Client: The target is a bacterial response regulator, or one domain of it: MAESPHVLIVDDSARMVALLKRWLERADFRVTGVTTIQEAFAFLDNHVTDWVITDVMLPTGDGMDILERARVQQPGAKVVVMTAFGSQATRQRALSLGAYAFLSKPFSSQALLAILTRSADAADSS

The starting binder is a nanobody, numbered sequentially along its chain: QVQLVESGGGLVQVGGSLRLSCVVSGSISNIIYMGWYRQAPGKRREMVADILGETDTNYAGSVKGRFTISRDNAKKTSYLQMNNVKPEDTGVYYCRLATGNNYWGQGTQVTVSS

A model of the two together, with the target as the first chain:
Amino acid sequence: MAESPHVLIVDDSARMVALLKRWLERADFRVTGVTTIQEAFAFLDNHVTDWVITDVMLPTGDGMDILERARVQQPGAKVVVMTAFGSQATRQRALSLGAYAFLSKPFSSQALLAILTRSADAADSS
Amino acid sequence: QVQLVESGGGLVQVGGSLRLSCVVSGSISNIIYMGWYRQAPGKRREMVADILGETDTNYAGSVKGRFTISRDNAKKTSYLQMNNVKPEDTGVYYCRLATGNNYWGQGTQVTVSS
């Protein structure tokens, strides 16, 4: 049985995690939210995910480390990096490390869903 | 249980118009994304137009200004209005619905003749 794609959300704000989870579950994604880098690493080491959405600035560590860990542990997963204080340099660093996309906070549900639904993975079906 | 059925394809003269429809059937309550793709002989399938939500449309450069995508949520239907068609518009047109999963129709042939 095919399951909906899974998304791991990493953000130190429980309110942000709850908001993103609500948006994505309404769009038929399965969602796990965590608030620390240690929880994110534990998830990536033990569970499969199709998407990772991570804040760059975490009190418990650097979200770029989550991006790098996901690239190693889950090379098929797509990683979206978000931040309230992104610069062009931060964006370029995330993309050079293999981020699928970069979002500046605040962003709308439509901006996030565009990334997840307009992806380049539309393959031939014959 | 979700199915997409395209219709409205056929033969159309250069400069003419055609309207494609994609009807979604089955149990689905929140249609976020609907898109139209096409595949010409010997080419990869390419995006033609899509709509995210109700108003966020996007078009391939080759069709901008000639094609219009719209949707009718009550009928669970997406439309592709094709105006001023050109020979390079010939191909099989596929509807795509994305929620968390991707759903594709079986396609409808559009052939542009001079």

How does it sit?

Consultant: Every structure and binding effect here is computed, not measured. The nanobody covers the target helix running from Q110 to R118, plus the region around target A27. CDR1 and CDR3 reach both, CDR2 pairs two aspartates with target R118, and framework Y37 and W104 rest on target A122. The best design so far serves as the template for each trial.

Client: The first trial is R96→L in CDR3, where arginine hydrogen-bonds to the backbone of target T117. Gain or loss?

Consultant: A large predicted loss, with no reliable pose. Leucine cannot donate that bond, which probably anchors the loop.

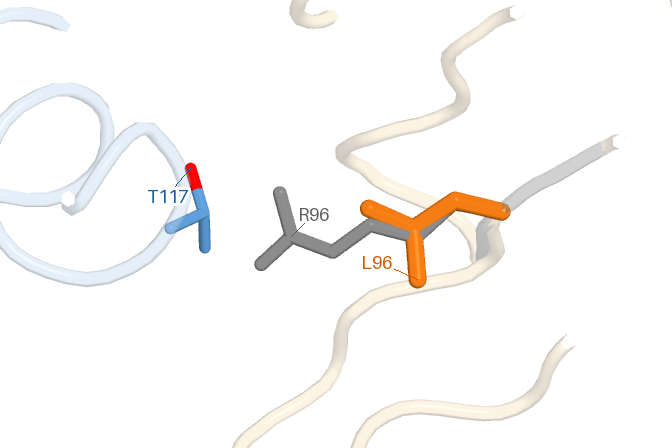
R96→L overlaid on the template pose near target T117, with the old side chain gray, the new orange and target residues blue. These views use one predicted model apiece and draw its polar contacts as dashes; some don't hold up in repeat predictions, and the text doesn't count them.

Client: In CDR2, D56 makes a salt bridge and a backbone hydrogen bond with target R118. Would D56→V bind any differently?

Consultant: Yes, more weakly by prediction, and its placement is uncertain. Valine has no negative charge to offer the arginine, a likely cause.

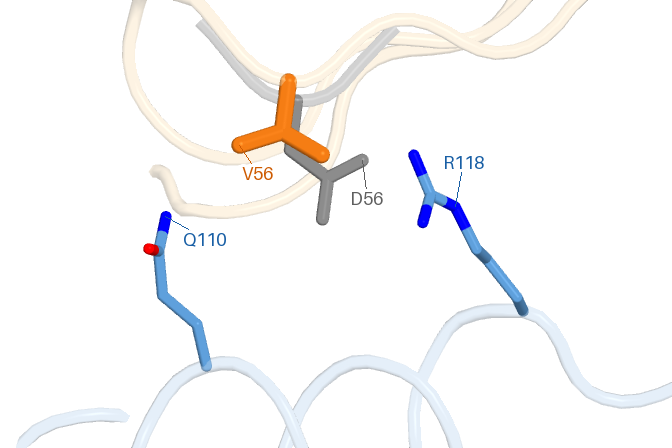
D56→V overlaid near target Q110 and R118.

Client: Next come Y33→T, N58→G and G100→I. Y33 lies against target T117 and R118, N58 grazes R118, and G100 bonds backbone to backbone with target A27. Is this variant worse?

Consultant: Yes, far worse in the model, with no convincing pose. Isoleucine may crowd the backbone pairing, but this trial cannot separate the swaps.

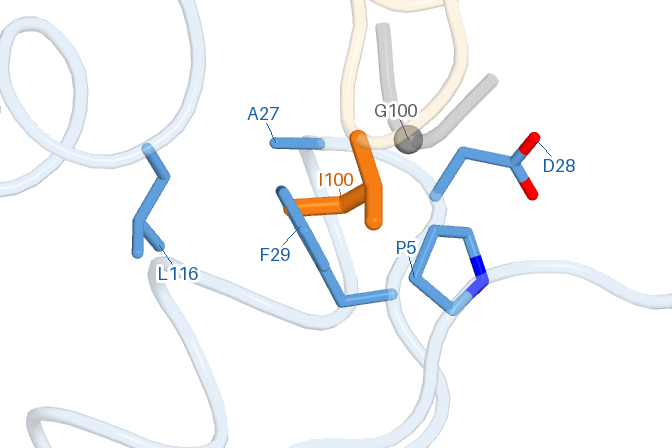
G100→I overlaid near target P5, A27, D28 and F29.

Client: Rate D50→S, T99→V and G100→D for affinity. D50 forms a salt bridge with target R118, T99 skims target A27 to F29 and T117, and G100 pairs with A27.

Consultant: Strongly negative, the prediction says, and no pose is dependable. Serine gives up a charge pair, while aspartate would sit near target D28. Either could hurt.

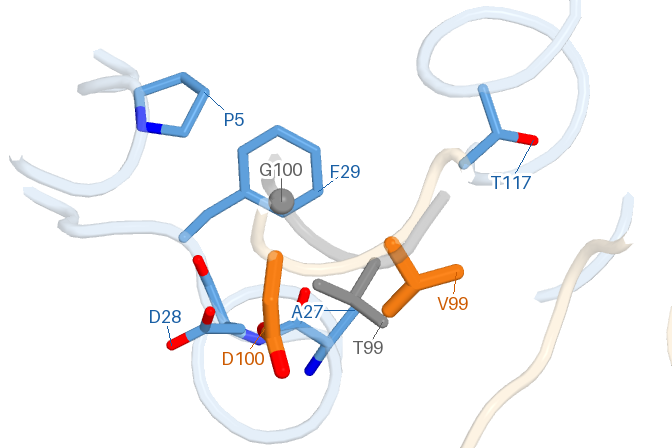
G100→D and T99→V overlaid near target A27, D28, F29 and T117.

Client: N58→H, R96→S and G100→D replace residues that respectively graze target R118, bond to T117 and pair with A27. Upgrade or downgrade?

Consultant: A steep predicted downgrade, without a settled pose. Serine is probably too short to replace arginine's bond, though the other swaps may contribute.

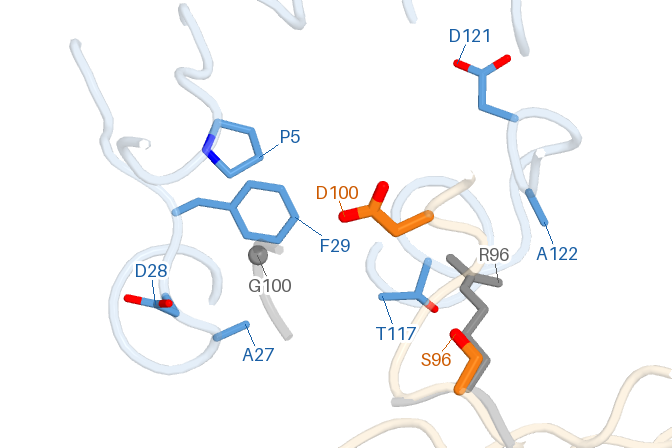
G100→D and R96→S overlaid near target A27, D28, T117 and A122.

Client: Take S29→Y, I32→V, L52→I and N101→R. S29 has no stable contact, I32 touches target A27 and L113, L52 touches target Q110 and A114, and N101 brushes target E3 to P5 and D28. If built, would this beat the template?

Consultant: Most likely, yes, so it becomes the template. Y29 rests on target R26, V32 on L113 and T117, and I52 adds R118. R101 hydrogen-bonds to target S4 and forms a salt bridge with D28, while Y37 leaves target A122. The wider grip plausibly helps, but the swaps share the credit.

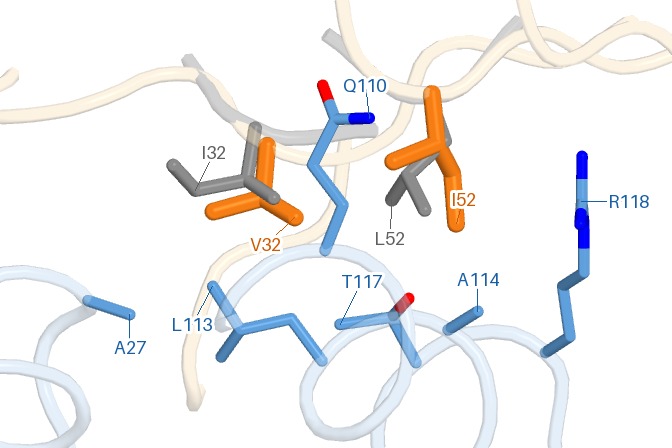
L52→I and I32→V near target L113, A114, T117 and R118.

Client: Now V32→S, R96→V and T99→I. V32 covers target L113 and T117, R96 bonds to T117 and touches A122, and T99 skims the target's A27 region. Gain or loss?

Consultant: Seemingly a heavy loss, with no trustworthy predicted pose. Losing both a nonpolar contact and arginine's bond may loosen the hold on the helix.

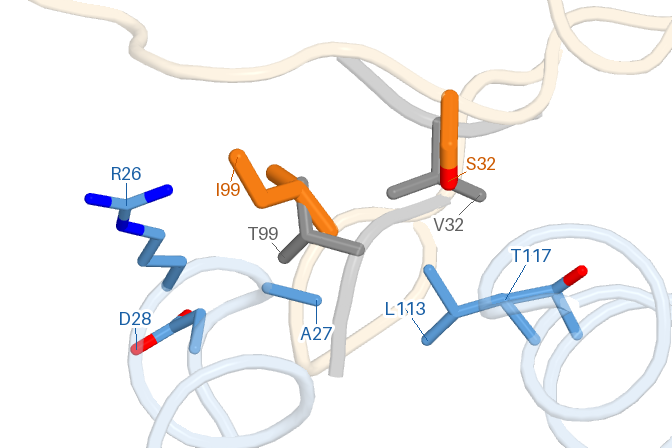
T99→I and V32→S overlaid near target A27, D28, L113 and T117.

Client: Would G100→I alone, at the backbone pairing with target A27, change binding?

Consultant: Yes, it is predicted to be much weaker, with no clear pose. This isolates the position: glycine probably permits a close approach, or a loop shape, that a branched side chain prevents.

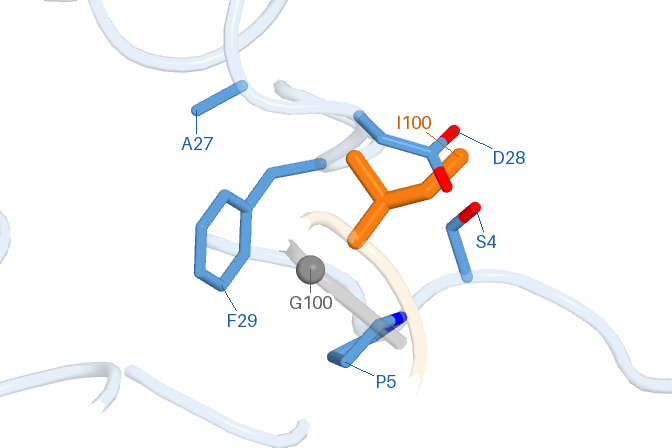
G100→I overlaid near target S4, P5, A27 and D28.

Client: T99 only brushes target A27, D28, F29 and T117. Is T99→M worse?

Consultant: No, it is predicted to be better, and the template adopts it. M99 settles against target A27 and D28. Binder N30 gains a hydrogen bond to target R26, and R101 adds contact with E3 and a backbone bond to D28. The longer, flexible side chain may seat the loops more snugly.

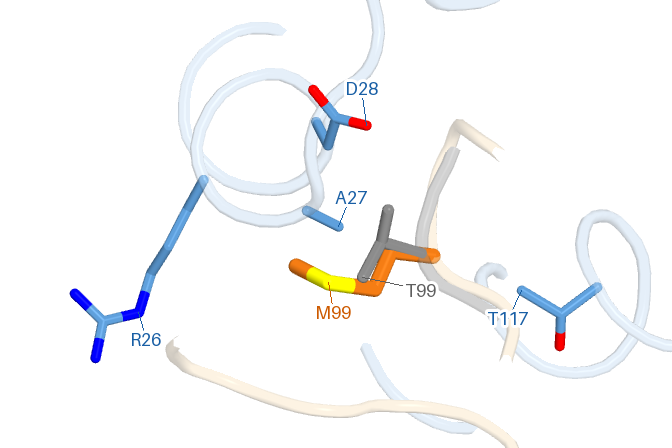
T99→M near target R26, A27, D28 and T117.

Client: Rate I52→L, D56→M, T57→M and R96→L. I52 touches target Q110, A114 and R118, D56 pairs with R118, T57 grazes it, and R96 bonds to target T117.

Consultant: Very negative, by prediction, and the pose is unresolved. Polar anchors at 56 and 96 both go, and R96→L was already costly alone.

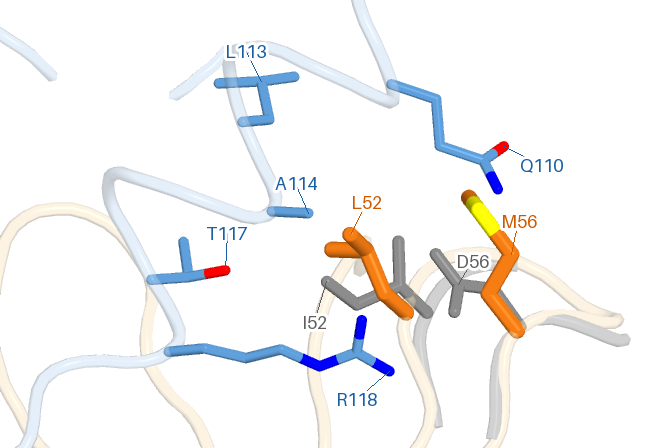
I52→L and D56→M overlaid near target Q110, A114 and R118.

Client: Consider I52→W, D56→N, M99→K and R101→N. I52 lies on the target helix, D56 pairs with target R118, M99 touches target A27 and D28, and R101 holds target E3, S4 and D28. Upgrade or downgrade?

Consultant: A major modelled downgrade, with no firm pose. Salt bridges on both sides of the site are removed, and tryptophan may be too bulky against target A114.

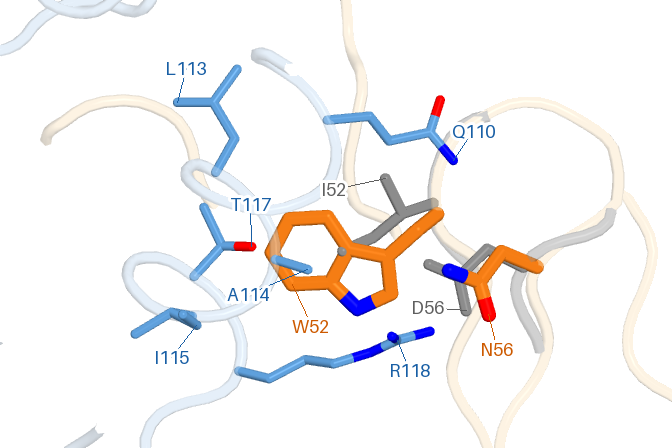
I52→W and D56→N overlaid near target Q110, A114 and R118.

Client: Would I51→S, D56→N and G100→N beat the template if built? I51 grazes target R118, D56 pairs with it, and G100 bonds to target A27.

Consultant: Probably not; it is expected to fall short. The nanobody docks differently, with N56 touching target T32 and bonding to the backbone of target G33. S51 and N100 find no lasting partner. The original placement may need the aspartate, the glycine or both.

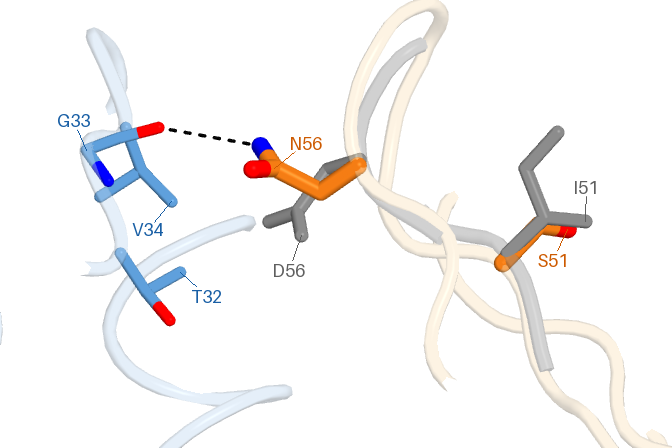
D56→N and I51→S near target T32, G33 and V34, with the old binder overlaid on the new pose.

Client: Next are N30→E, Y33→N and N102→T. N30 hydrogen-bonds to target R26, Y33 lies on target T117 and R118, and N102 has no regular partner. Gain or loss?

Consultant: A predicted gain, and the new template. N33 hydrogen-bonds to target T117, plausibly suiting its hydroxyl. E30 pairs backbone to backbone with target R26, and Y29 touches R26 and D28. T102 stays free, and M99 loosens from target A27 and D28. No swap can be credited individually.

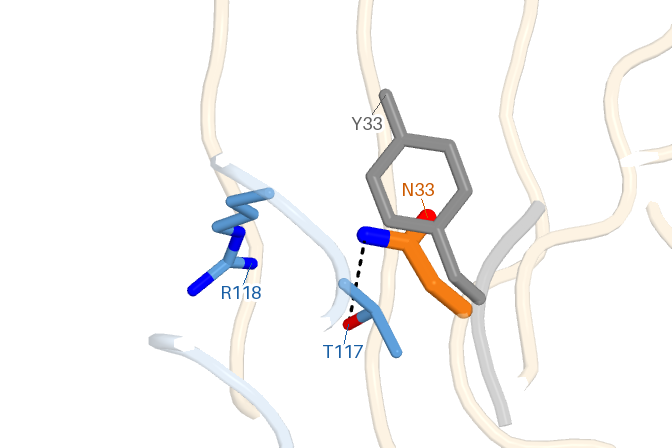
Y33→N near target T117 and R118.

Client: Would Y29→S, I52→L and M99→T alter binding? Y29 touches target R26 and D28, I52 touches Q110, A114 and R118, and M99 now just skims the target's A27 region.

Consultant: Yes, they are predicted to weaken it. S29 bonds to target R26's backbone, T99 bonds to D28, and L52 trades Q110 for L113. However, E30 and R101 lose their backbone bonds to the target. The small polar side chains may support these loops less well.

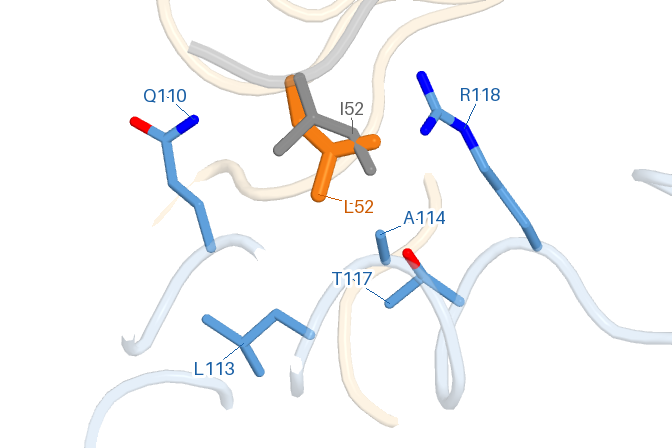
I52→L near target Q110, L113, A114 and R118.

Client: Try Y29→R, N33→A, M99→R and R101→N. Y29 touches target R26 and D28, N33 bonds to T117, M99 brushes A27 and D28, and R101 grips E3, S4 and D28. Is this worse?

Consultant: Yes, much worse in the prediction. R29 has no stable contact, A33 and N101 only graze the target, and E30 loses its backbone pairing. R99 forms a salt bridge with target D28, but that apparently cannot compensate.

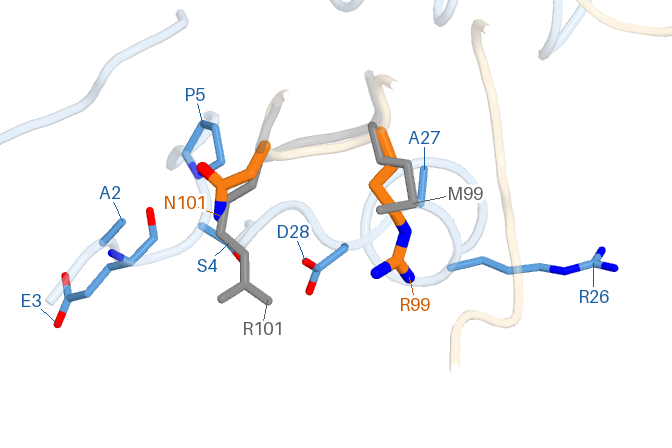
R101→N and M99→R near target E3, S4, A27 and D28.

Client: Rate Y29→S, I52→L and M99→T together with R101→N. The first three again give up their template contacts around target R26, A114 and A27, while R101 holds target E3, S4 and D28.

Consultant: Sharply negative, as modelled. S29 bonds to target R26, L52 lies along the helix, T99 makes little contact, and E30 loses its pairing. N101 hydrogen-bonds to target S4 and D28 but cannot form the salt bridge. The same swaps fare less badly with R101 retained, suggesting that its charge and reach matter.

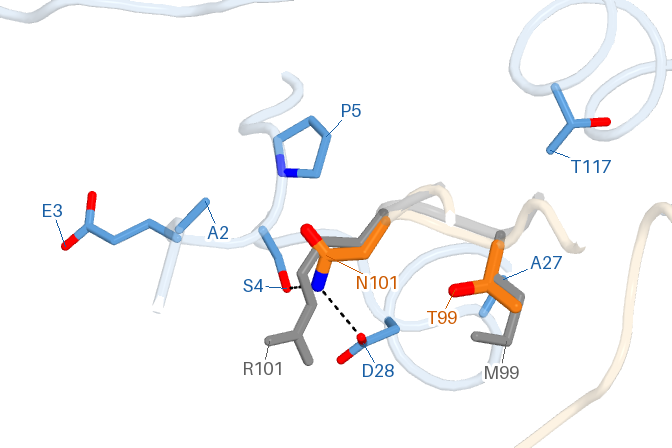
R101→N and M99→T near target E3, S4, D28 and T117.

Client: Which design is best overall?

Consultant: The template carrying S29→Y, N30→E, I32→V, Y33→N, L52→I, T99→M, N101→R and N102→T. It is predicted to bind far better than the start, in a well-defined pose: QVQLVESGGGLVQVGGSLRLSCVVSGSIYEIVNMGWYRQAPGKRREMVADIIGETDTNYAGSVKGRFTISRDNAKKTSYLQMNNVKPEDTGVYYCRLAMGRTYWGQGTQVTVSS

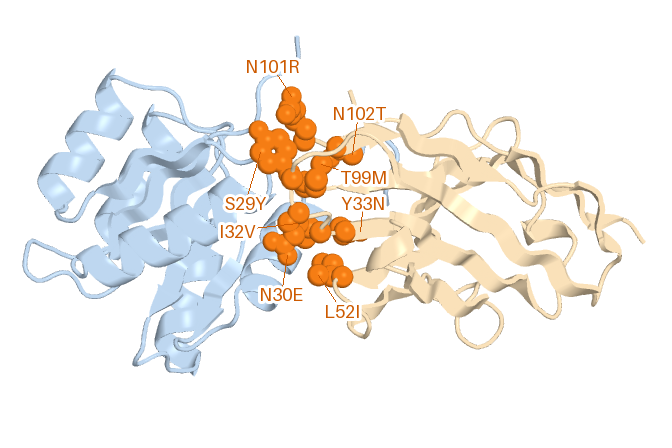
The final complex, with the target pale blue, the binder pale orange and changed side chains as orange spheres.

Client: What does this target want from a binder?

Consultant: The predictions favor aspartates at binder positions 50 and 56 facing target R118, arginine at 96 for the T117 backbone, glycine at 100 against A27, and arginine at 101 for S4 and D28. Of these, D50 is never varied alone. They also favor methionine over threonine at 99.

With less certainty, since these arrive in groups, they favor modest nonpolar side chains at binder 32 and 52 on the target helix, asparagine at 33 for target T117, and tyrosine at 29 beside target R26. They argue against adding a side chain at 100 or neutralizing 56, 96 or 101, even with an asparagine that can still hydrogen-bond.